Interviewer: How does a binder grip a surface where a few greasy side chains lie among charges, amides and exposed backbone? That is the problem facing a nanobody at this site on a bacterial nuclear transport factor 2 family protein.

The target is: MTKVAENAAIEVMENHIDALNNLDEERLIKTLHFPHYRLAGTRLTCWHTSERYLADFRERAGDRWASSRWNKLDVQRSSNEKVHLLVEVIRLDNYDKVITSFESLWVITQQEQKWAALFRSSFAES

The starting nanobody is: QVQLQESGGGLVQAGGSLRLSCTASGRTDSLKDMGWFRQAPGKEREFVATVNLVLGRTDYADSVKGRFTISRDNAKNTVYLQMNSLKPEDTAVYYCAASSKPRSVLKGEELYWGQGTQVTVSS

Computed backbone of the complex, before any changes:
């Protein structure tokens, strides 16, 4: 039972990073629940709508960021409807040089028959 | 399945300005990157400028930095190249390029191409 949930959660993460790297906004928001929560340091952000999430996503115009990669995707705990993933994310610039890497905890849940990310707690400053 | 149409080329005196336009049609909702290349007589086609259609990030060849500005109007599926302080060395056919993959114009990979528009800068 939890293997189905774990596989679904890993698929959410793979779809998320693929959509992110291809700047596929439609696919990106399908991997998230709304409201979606991000804790970075002690700063909590809540995106109540996909439109607000995408607006913040697009504001990367002055940012060096060009792509990200999951260097680690470990199931920490799981139930039939909730999976905690410990991940390591690597951020790369337009020349594939590493900008930064950090650990993050992602909480993937099934709600209304949809697996998506509800919450993430990251050790990135932003 | 994507067509690119350039316009705005022509003859201009050195020090002058031109604005090139490139309008995309077809499956334009998938495009992530657009830009410009140029090819002078007897030379290889070279990168000029690019703009990311999602994030708005731009990049330029060193030879045009400070003189050329790329911009976009996503509602019209159009990118513009504002060319100022033109030099005879800028004389070339200018080609619009686009890709459904981000960062592809800068890398010269997986590109759709326009037919080109001639820019001639007289001394």
């Amino acid at each position: 039972m939890t293997k189905v949930a774990e596989n679904a959660a890993i698929e959410v993460m793979e779809n998320h990073i693929d959509a992110l790297n291809n700047l596929d906004e439609e696919r990106l928001i399908k991997t998230l629940h709304f409201p979606h929560y991000r804790l970075a340091g002690t700063r909590l952000t809540c995106w109540h709508t996909s439109e607000r999430y995408l607006a913040d996503f697009r504001e990367r115009a002055g940012d060096r960021w060009a792509s990200s990669r999951w260097n680690k995707l470990d199931v920490q705990r799981s139930s039939n409807e909730k999976v905690h993933l410990l991940v390591e994310v690597i951020r790369l610039d337009n020349y594939d040089k590493v900008i930064t890497s950090f650990e993050s905890l992602w909480v993937i849940t099934q709600q209304e028959q949809k697996w998506a990310a509800l919450f993430r707690s990251s050790f990135a400053e932003s | 399945q994507v067509q690119l149409q350039e316009s705005g080329g022509g003859l201009v005196q050195a020090g002058g300005s031109l604005r090139l336009s490139c309008t995309a049609s077809g499956r334009t909702d998938s495009l992530k990157d657009m830009g410009w290349f140029r090819q002078a007589p007897g030379k290889e086609r070279e990168f000029v400028a690019t703009v990311n259609l999602v994030l708005g990030r731009t990049d330029y060849a060193d030879s045009v930095k400070g003189r050329f500005t790329i911009s976009r109007d996503n509602a019209k599926n159009t990118v513009y190249l504002q060319m100022n302080s033109l030099k005879p060395e800028d004389t070339a056919v200018y080609y619009c390029a686009a890709s459904s993959k981000p960062r592809s114009v800068l890398k010269g990979e997986e590109l759709y191409w326009g037919q080109g528009t001639q820019v001639t800068v007289s001394s």

Designer: Every structure and outcome here is computed, and none has been checked by experiment. Numbering runs sequentially along each chain, without an antibody scheme. Each variant mutates the incumbent, the best nanobody so far, and is compared with it.

Interviewer: In CDR2, Leu55 lies against target Leu23, Phe57, Arg58 and Trp65. What does Leu55 to Gln do?

Designer: The modelled interaction gets stronger, and this becomes the incumbent. Gln55 hydrogen-bonds to the backbone of target Phe57. An amide can satisfy a backbone polar group as leucine cannot, which probably outweighs the packing given up.

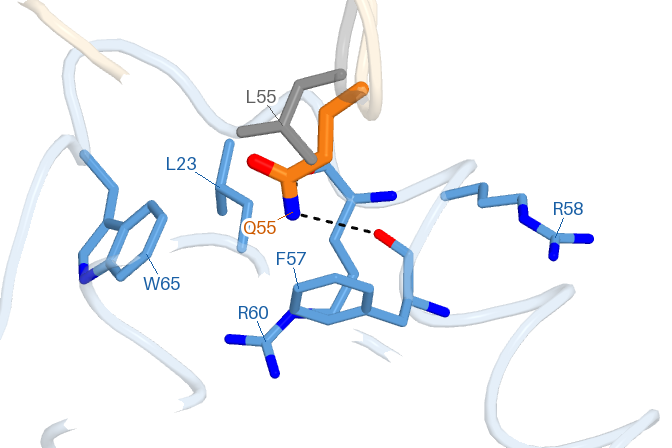
Leu55 to Gln near target Leu23, Phe57 and Trp65, with the old side chain gray, the new one orange and target residues blue. Only one of the repeated predictions is pictured each time, with dashes for its possible hydrogen bonds; the text follows the consensus of the predictions, so the two can differ.

Interviewer: What about Gln55 to Leu, removing that bond, with Leu106 to Gln in CDR3, where leucine touches target Asn94 and Tyr95?

Designer: That is a far poorer predicted binder, with no reliable placement on the target. It differs from the starting nanobody only at 106, which suggests that leucine's nonpolar contact there matters.

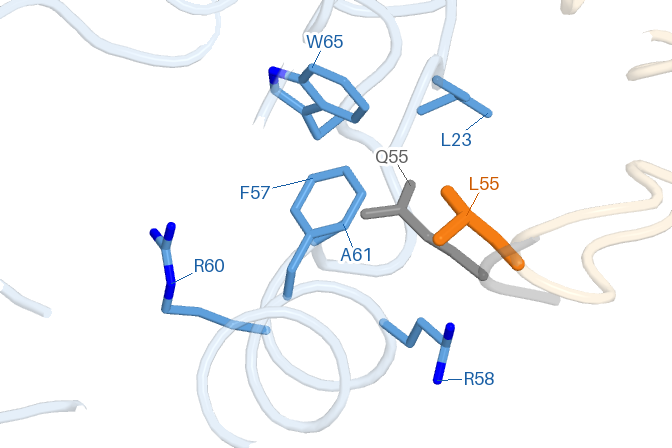
Gln55 to Leu beside target Leu23, Phe57, Arg58 and Trp65.

Interviewer: And Ser100 to Glu, at a CDR3 position with no lasting target contact?

Designer: The modelled interaction is essentially unchanged, so the incumbent stays. Glutamate finds no steady partner either.

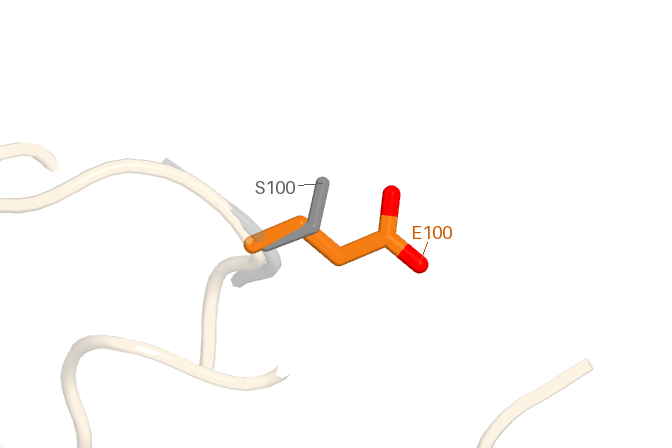
Ser100 to Glu, with no target residue close enough to draw.

Interviewer: Take Gln55 to Lys, at the backbone bond, with Pro102 to Tyr, where the CDR3 proline rests on target Asn22 and Leu23.

Designer: It underperforms badly in silico and has no trustworthy pose. Tyrosine may be too bulky for proline's place, or lysine may substitute poorly for the amide; the effects cannot be separated.

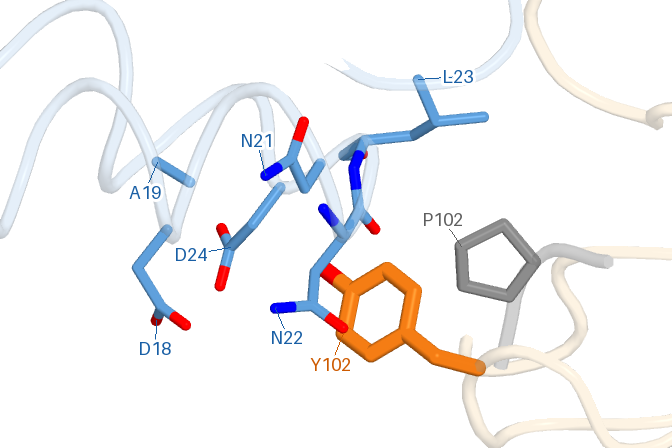
Pro102 to Tyr, overlaid on the incumbent's pose near target Asn22 and Leu23.

Interviewer: In CDR2, Val54 touches target Leu23 and Glu25, while Arg57 lies against target Arg64 and Trp65 and bonds to their backbone. What of Val54 to Ile with Arg57 to Lys?

Designer: This is a better predicted binder, and both mutations carry forward. Ile54 keeps valine's contacts and, being a carbon larger, reaches target Phe57. Lys57 forms a salt bridge with target Asp63, leans on Arg60, and hydrogen-bonds to the backbone of Arg60 and Trp65. Fuller packing, charge pairing or both could explain the gain.

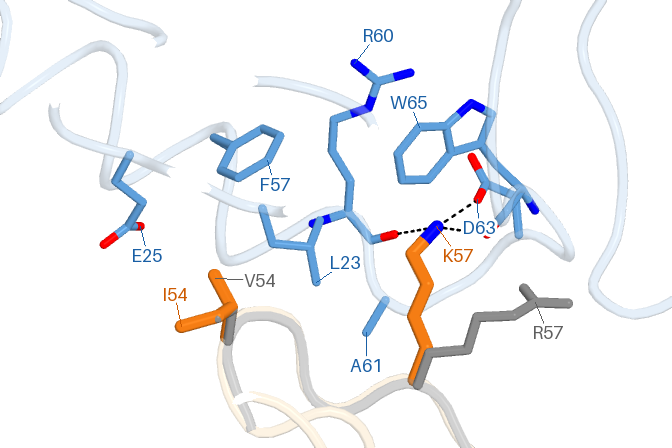
Val54 to Ile and Arg57 to Lys among target Leu23, Phe57, Arg60, Asp63 and Trp65.

Interviewer: Asp59 in CDR2 hydrogen-bonds to target Asn94 and Tyr95, the pair Leu106 touches. How do Asp59 to Phe and Leu106 to Ile fare?

Designer: The modelled interaction gets weaker. Phe59 retains contact with target Tyr95 but lacks the hydrogen bonds, and Ile106 makes no steady contact. Isoleucine branches nearer the backbone than leucine, so shape may matter as well as greasiness.

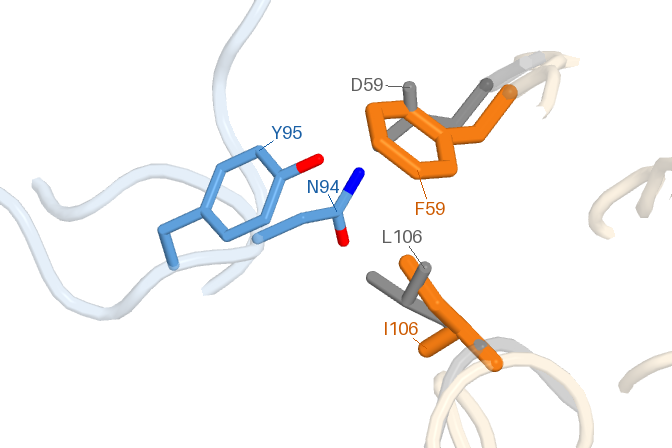
Asp59 to Phe and Leu106 to Ile beside target Asn94 and Tyr95.

Interviewer: What happens with Val105 to Ile, where the CDR3 valine has no consistent target partner?

Designer: It performs about equally in silico and is not kept. Ile105 has no partner either. Nearby, binder Arg103 gains a hydrogen bond to target Ser67 while binder Leu106 loses target Tyr95, changes that may cancel.

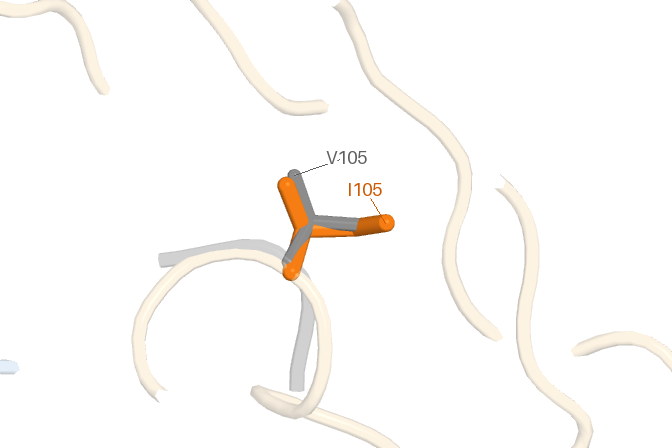
Val105 to Ile, with no target residue within drawing range.

Interviewer: Consider Ile54 to Leu, Asp59 to Leu, Arg103 to Leu and Leu106 to Thr. Ile54 meets target Leu23, Glu25 and Phe57; Asp59 and Leu106 share target Asn94 and Tyr95; Arg103 bonds to the backbone of target Asn21 and Ala66.

Designer: By the model, this variant is much less likely to bind, and its position is uncertain. Disturbing several footholds together probably costs too much, but no single mutation can be blamed.

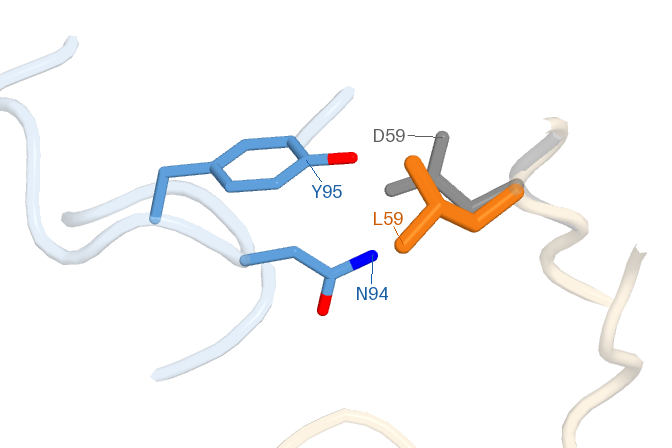
Asp59 to Leu, overlaid on the incumbent's pose by target Asn94 and Tyr95.

Interviewer: Suppose Asp59 to Leu comes with Asp33 to Ala in CDR1, Ser100 to Glu and Val105 to Ile. Only Asp59 steadily engages the target, at Asn94 and Tyr95.

Designer: That outperforms the incumbent in silico and replaces it. Leu59 nestles against target Asn94 and Tyr95, while the other new residues make no steady contact. Binder Arg103 gains packing with target Ser67, and binder Gln55 loses packing with target Phe57 but keeps its hydrogen bond. Leucine plausibly suits the tyrosine ring, though its companions could help indirectly.

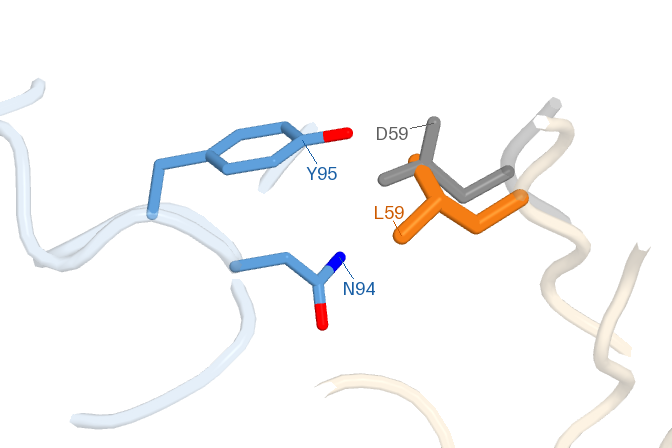
Asp59 to Leu next to target Asn94 and Tyr95.

Interviewer: Lys57 now pairs with target Asp63 and the Trp65 backbone, and Leu106 still touches target Asn94 and Tyr95. What about Lys57 to Gln with Leu106 to Asn?

Designer: It is expected to be a much weaker binder, and no convincing complex emerges. Glutamine cannot form the salt bridge, and asparagine offers little nonpolar surface; either could be responsible.

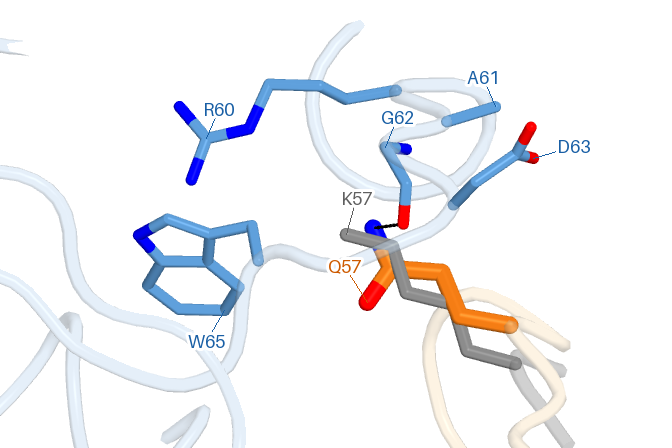
Lys57 to Gln near target Arg60, Asp63 and Trp65.

Interviewer: Lys32 in CDR1 leans on target Leu23. What if Lys32 to Tyr joins Lys57 to Arg at the salt bridge, plus Leu59 to Asp and Leu106 to Arg, both facing target Asn94 and Tyr95?

Designer: Predicted binding falls sharply, leaving no dependable pose. Arg57 and Asp59 both appear in earlier incumbents, so suspicion falls more on the ring at 32 or the charge at 106.

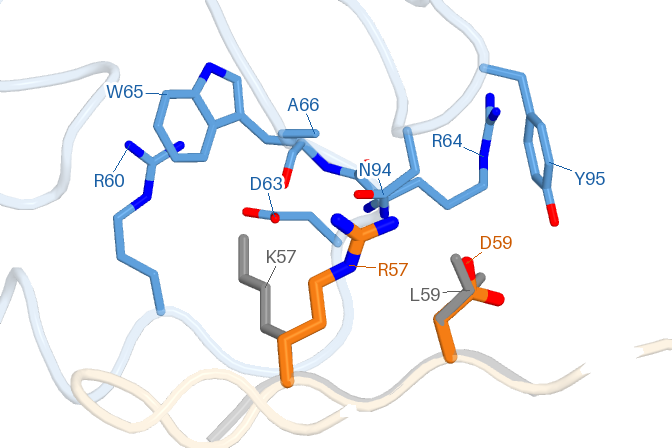
Lys57 to Arg and Leu59 to Asp, overlaid on the incumbent's pose near target Asp63, Trp65, Asn94 and Tyr95.

Interviewer: And Lys57 to Asn, Lys101 to His, Pro102 to Leu and Leu106 to Ser? In CDR3, Lys101 only grazes target Asn22; the others engage the target around Asp63, Leu23 and Tyr95, respectively.

Designer: This is a far poorer predicted binder, which the model cannot place securely. Losing the charge pair, proline's rigidity and leucine's packing could each contribute.

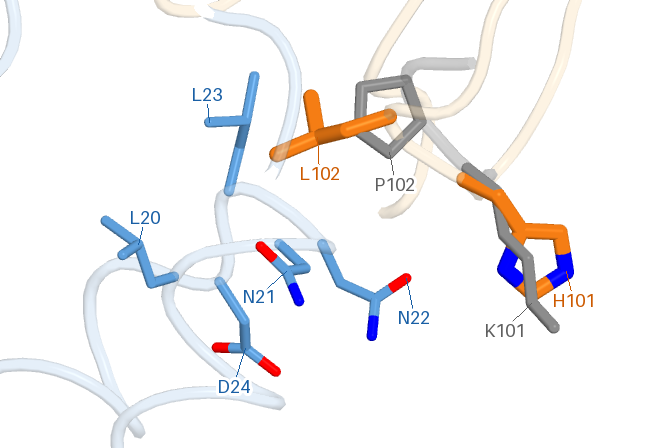
Pro102 to Leu and Lys101 to His, overlaid on the incumbent's pose near target Asn22 and Leu23.

Interviewer: How about Lys32 to Tyr at target Leu23, Lys101 to Thr at the edge of target Asn22, and Leu59 to Val with Leu106 to Tyr at target Asn94 and Tyr95?

Designer: The modelled interaction gets much weaker, with no clear docking arrangement. Valine may fall short, or the tyrosines may crowd the interface, but that is conjecture.

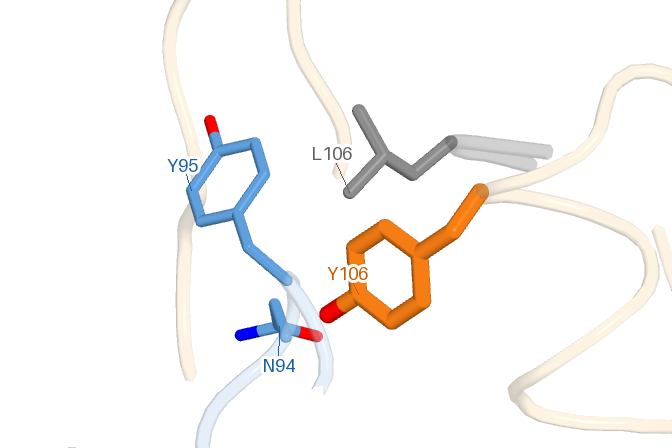
Leu106 to Tyr, overlaid on the incumbent's pose beside target Asn94 and Tyr95.

Interviewer: What does Lys32 to Pro do alone, at that contact with target Leu23?

Designer: It underperforms heavily in silico, and the pose becomes unreliable. Proline removes lysine's long hydrocarbon stem and restricts the backbone, so it may both lose the contact and distort CDR1.

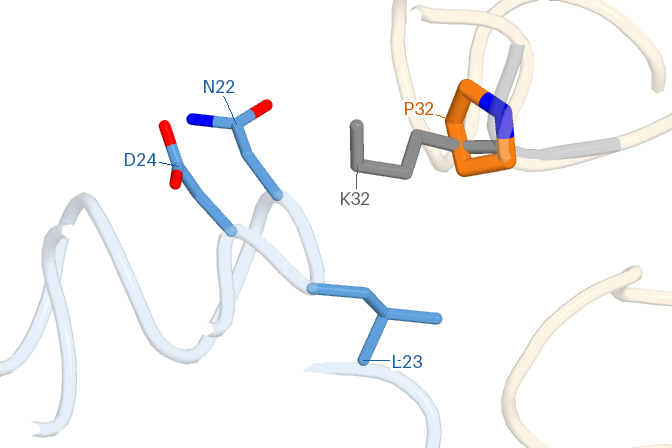
Lys32 to Pro, overlaid on the incumbent's pose near target Asn22, Leu23 and Asp24.

Interviewer: Asn52 in CDR2 also touches target Leu23, and Arg103 lies along target Ala66 and Ser67. What comes of Asn52 to Tyr with Arg103 to Tyr?

Designer: Binding becomes far less likely, by the model, and no new contacts can be trusted. Rigid rings may fit poorly where a small amide and a flexible chain sit.

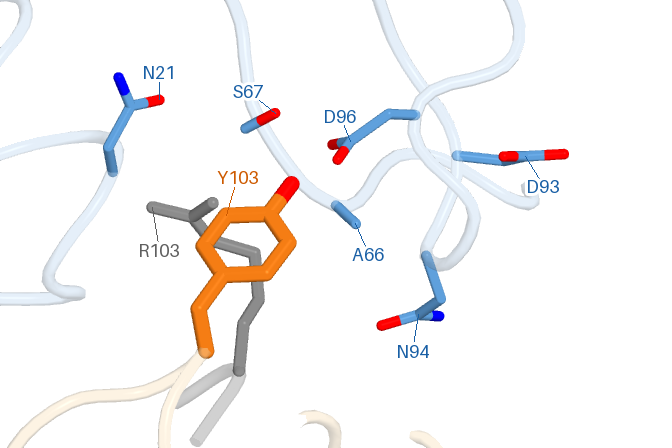
Arg103 to Tyr, overlaid on the incumbent's pose near target Asn21, Ala66 and Ser67.

Interviewer: And Ile54 to Tyr with Pro102 to His? Both old residues touch target Leu23, with isoleucine also reaching Glu25 and Phe57, and proline Asn22.

Designer: The model expects a much weaker binder and settles on no credible pose. Larger aromatic side chains probably overfill the space around target Leu23, though neither is tested alone.

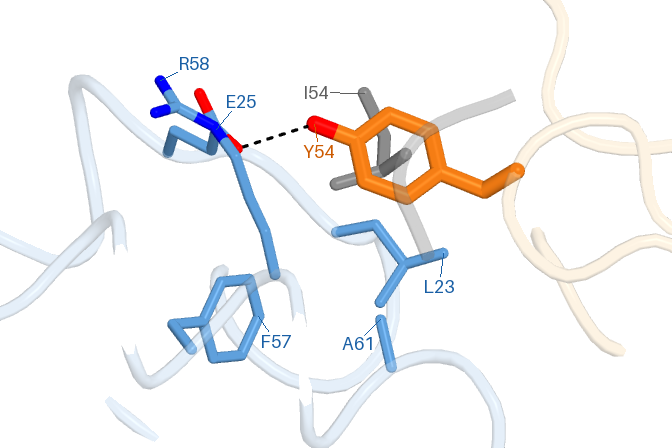
Ile54 to Tyr beside target Leu23, Glu25 and Phe57.

Interviewer: Which design stands best overall?

Designer: The one carrying Asp33 to Ala, Val54 to Ile, Leu55 to Gln, Arg57 to Lys, Asp59 to Leu, Ser100 to Glu and Val105 to Ile. It is a far better predicted binder than the start, with a confidently modelled interface.

Its sequence is: QVQLQESGGGLVQAGGSLRLSCTASGRTDSLKAMGWFRQAPGKEREFVATVNLIQGKTLYADSVKGRFTISRDNAKNTVYLQMNSLKPEDTAVYYCAASEKPRSILKGEELYWGQGTQVTVSS

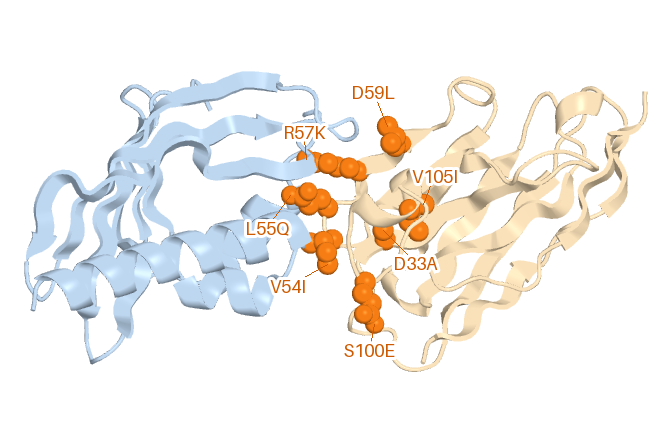
The whole final complex, with the target pale blue, the binder pale orange and side chains that differ from the start as orange spheres.

Interviewer: So what does this target want from a binder?

Designer: The predictions favor surrounding target Leu23 with binder Lys32, Asn52, Pro102 and Ile54, the last also reaching target Phe57. They favor an amide at binder position 55 for that phenylalanine's backbone, and lysine at 57 for target Asp63 and the Trp65 backbone. Binder Arg103 covers target Ala66 and Ser67, while leucines at 59 and 106 cover target Asn94 and Tyr95. Binder positions 100 and 105 tolerate the mutations tried.

They disfavor proline at binder position 32. They also disfavor replacing Leu106, removing the charge at 57 and crowding target Leu23 with aromatic rings, although those lessons come from combined mutations and are less certain.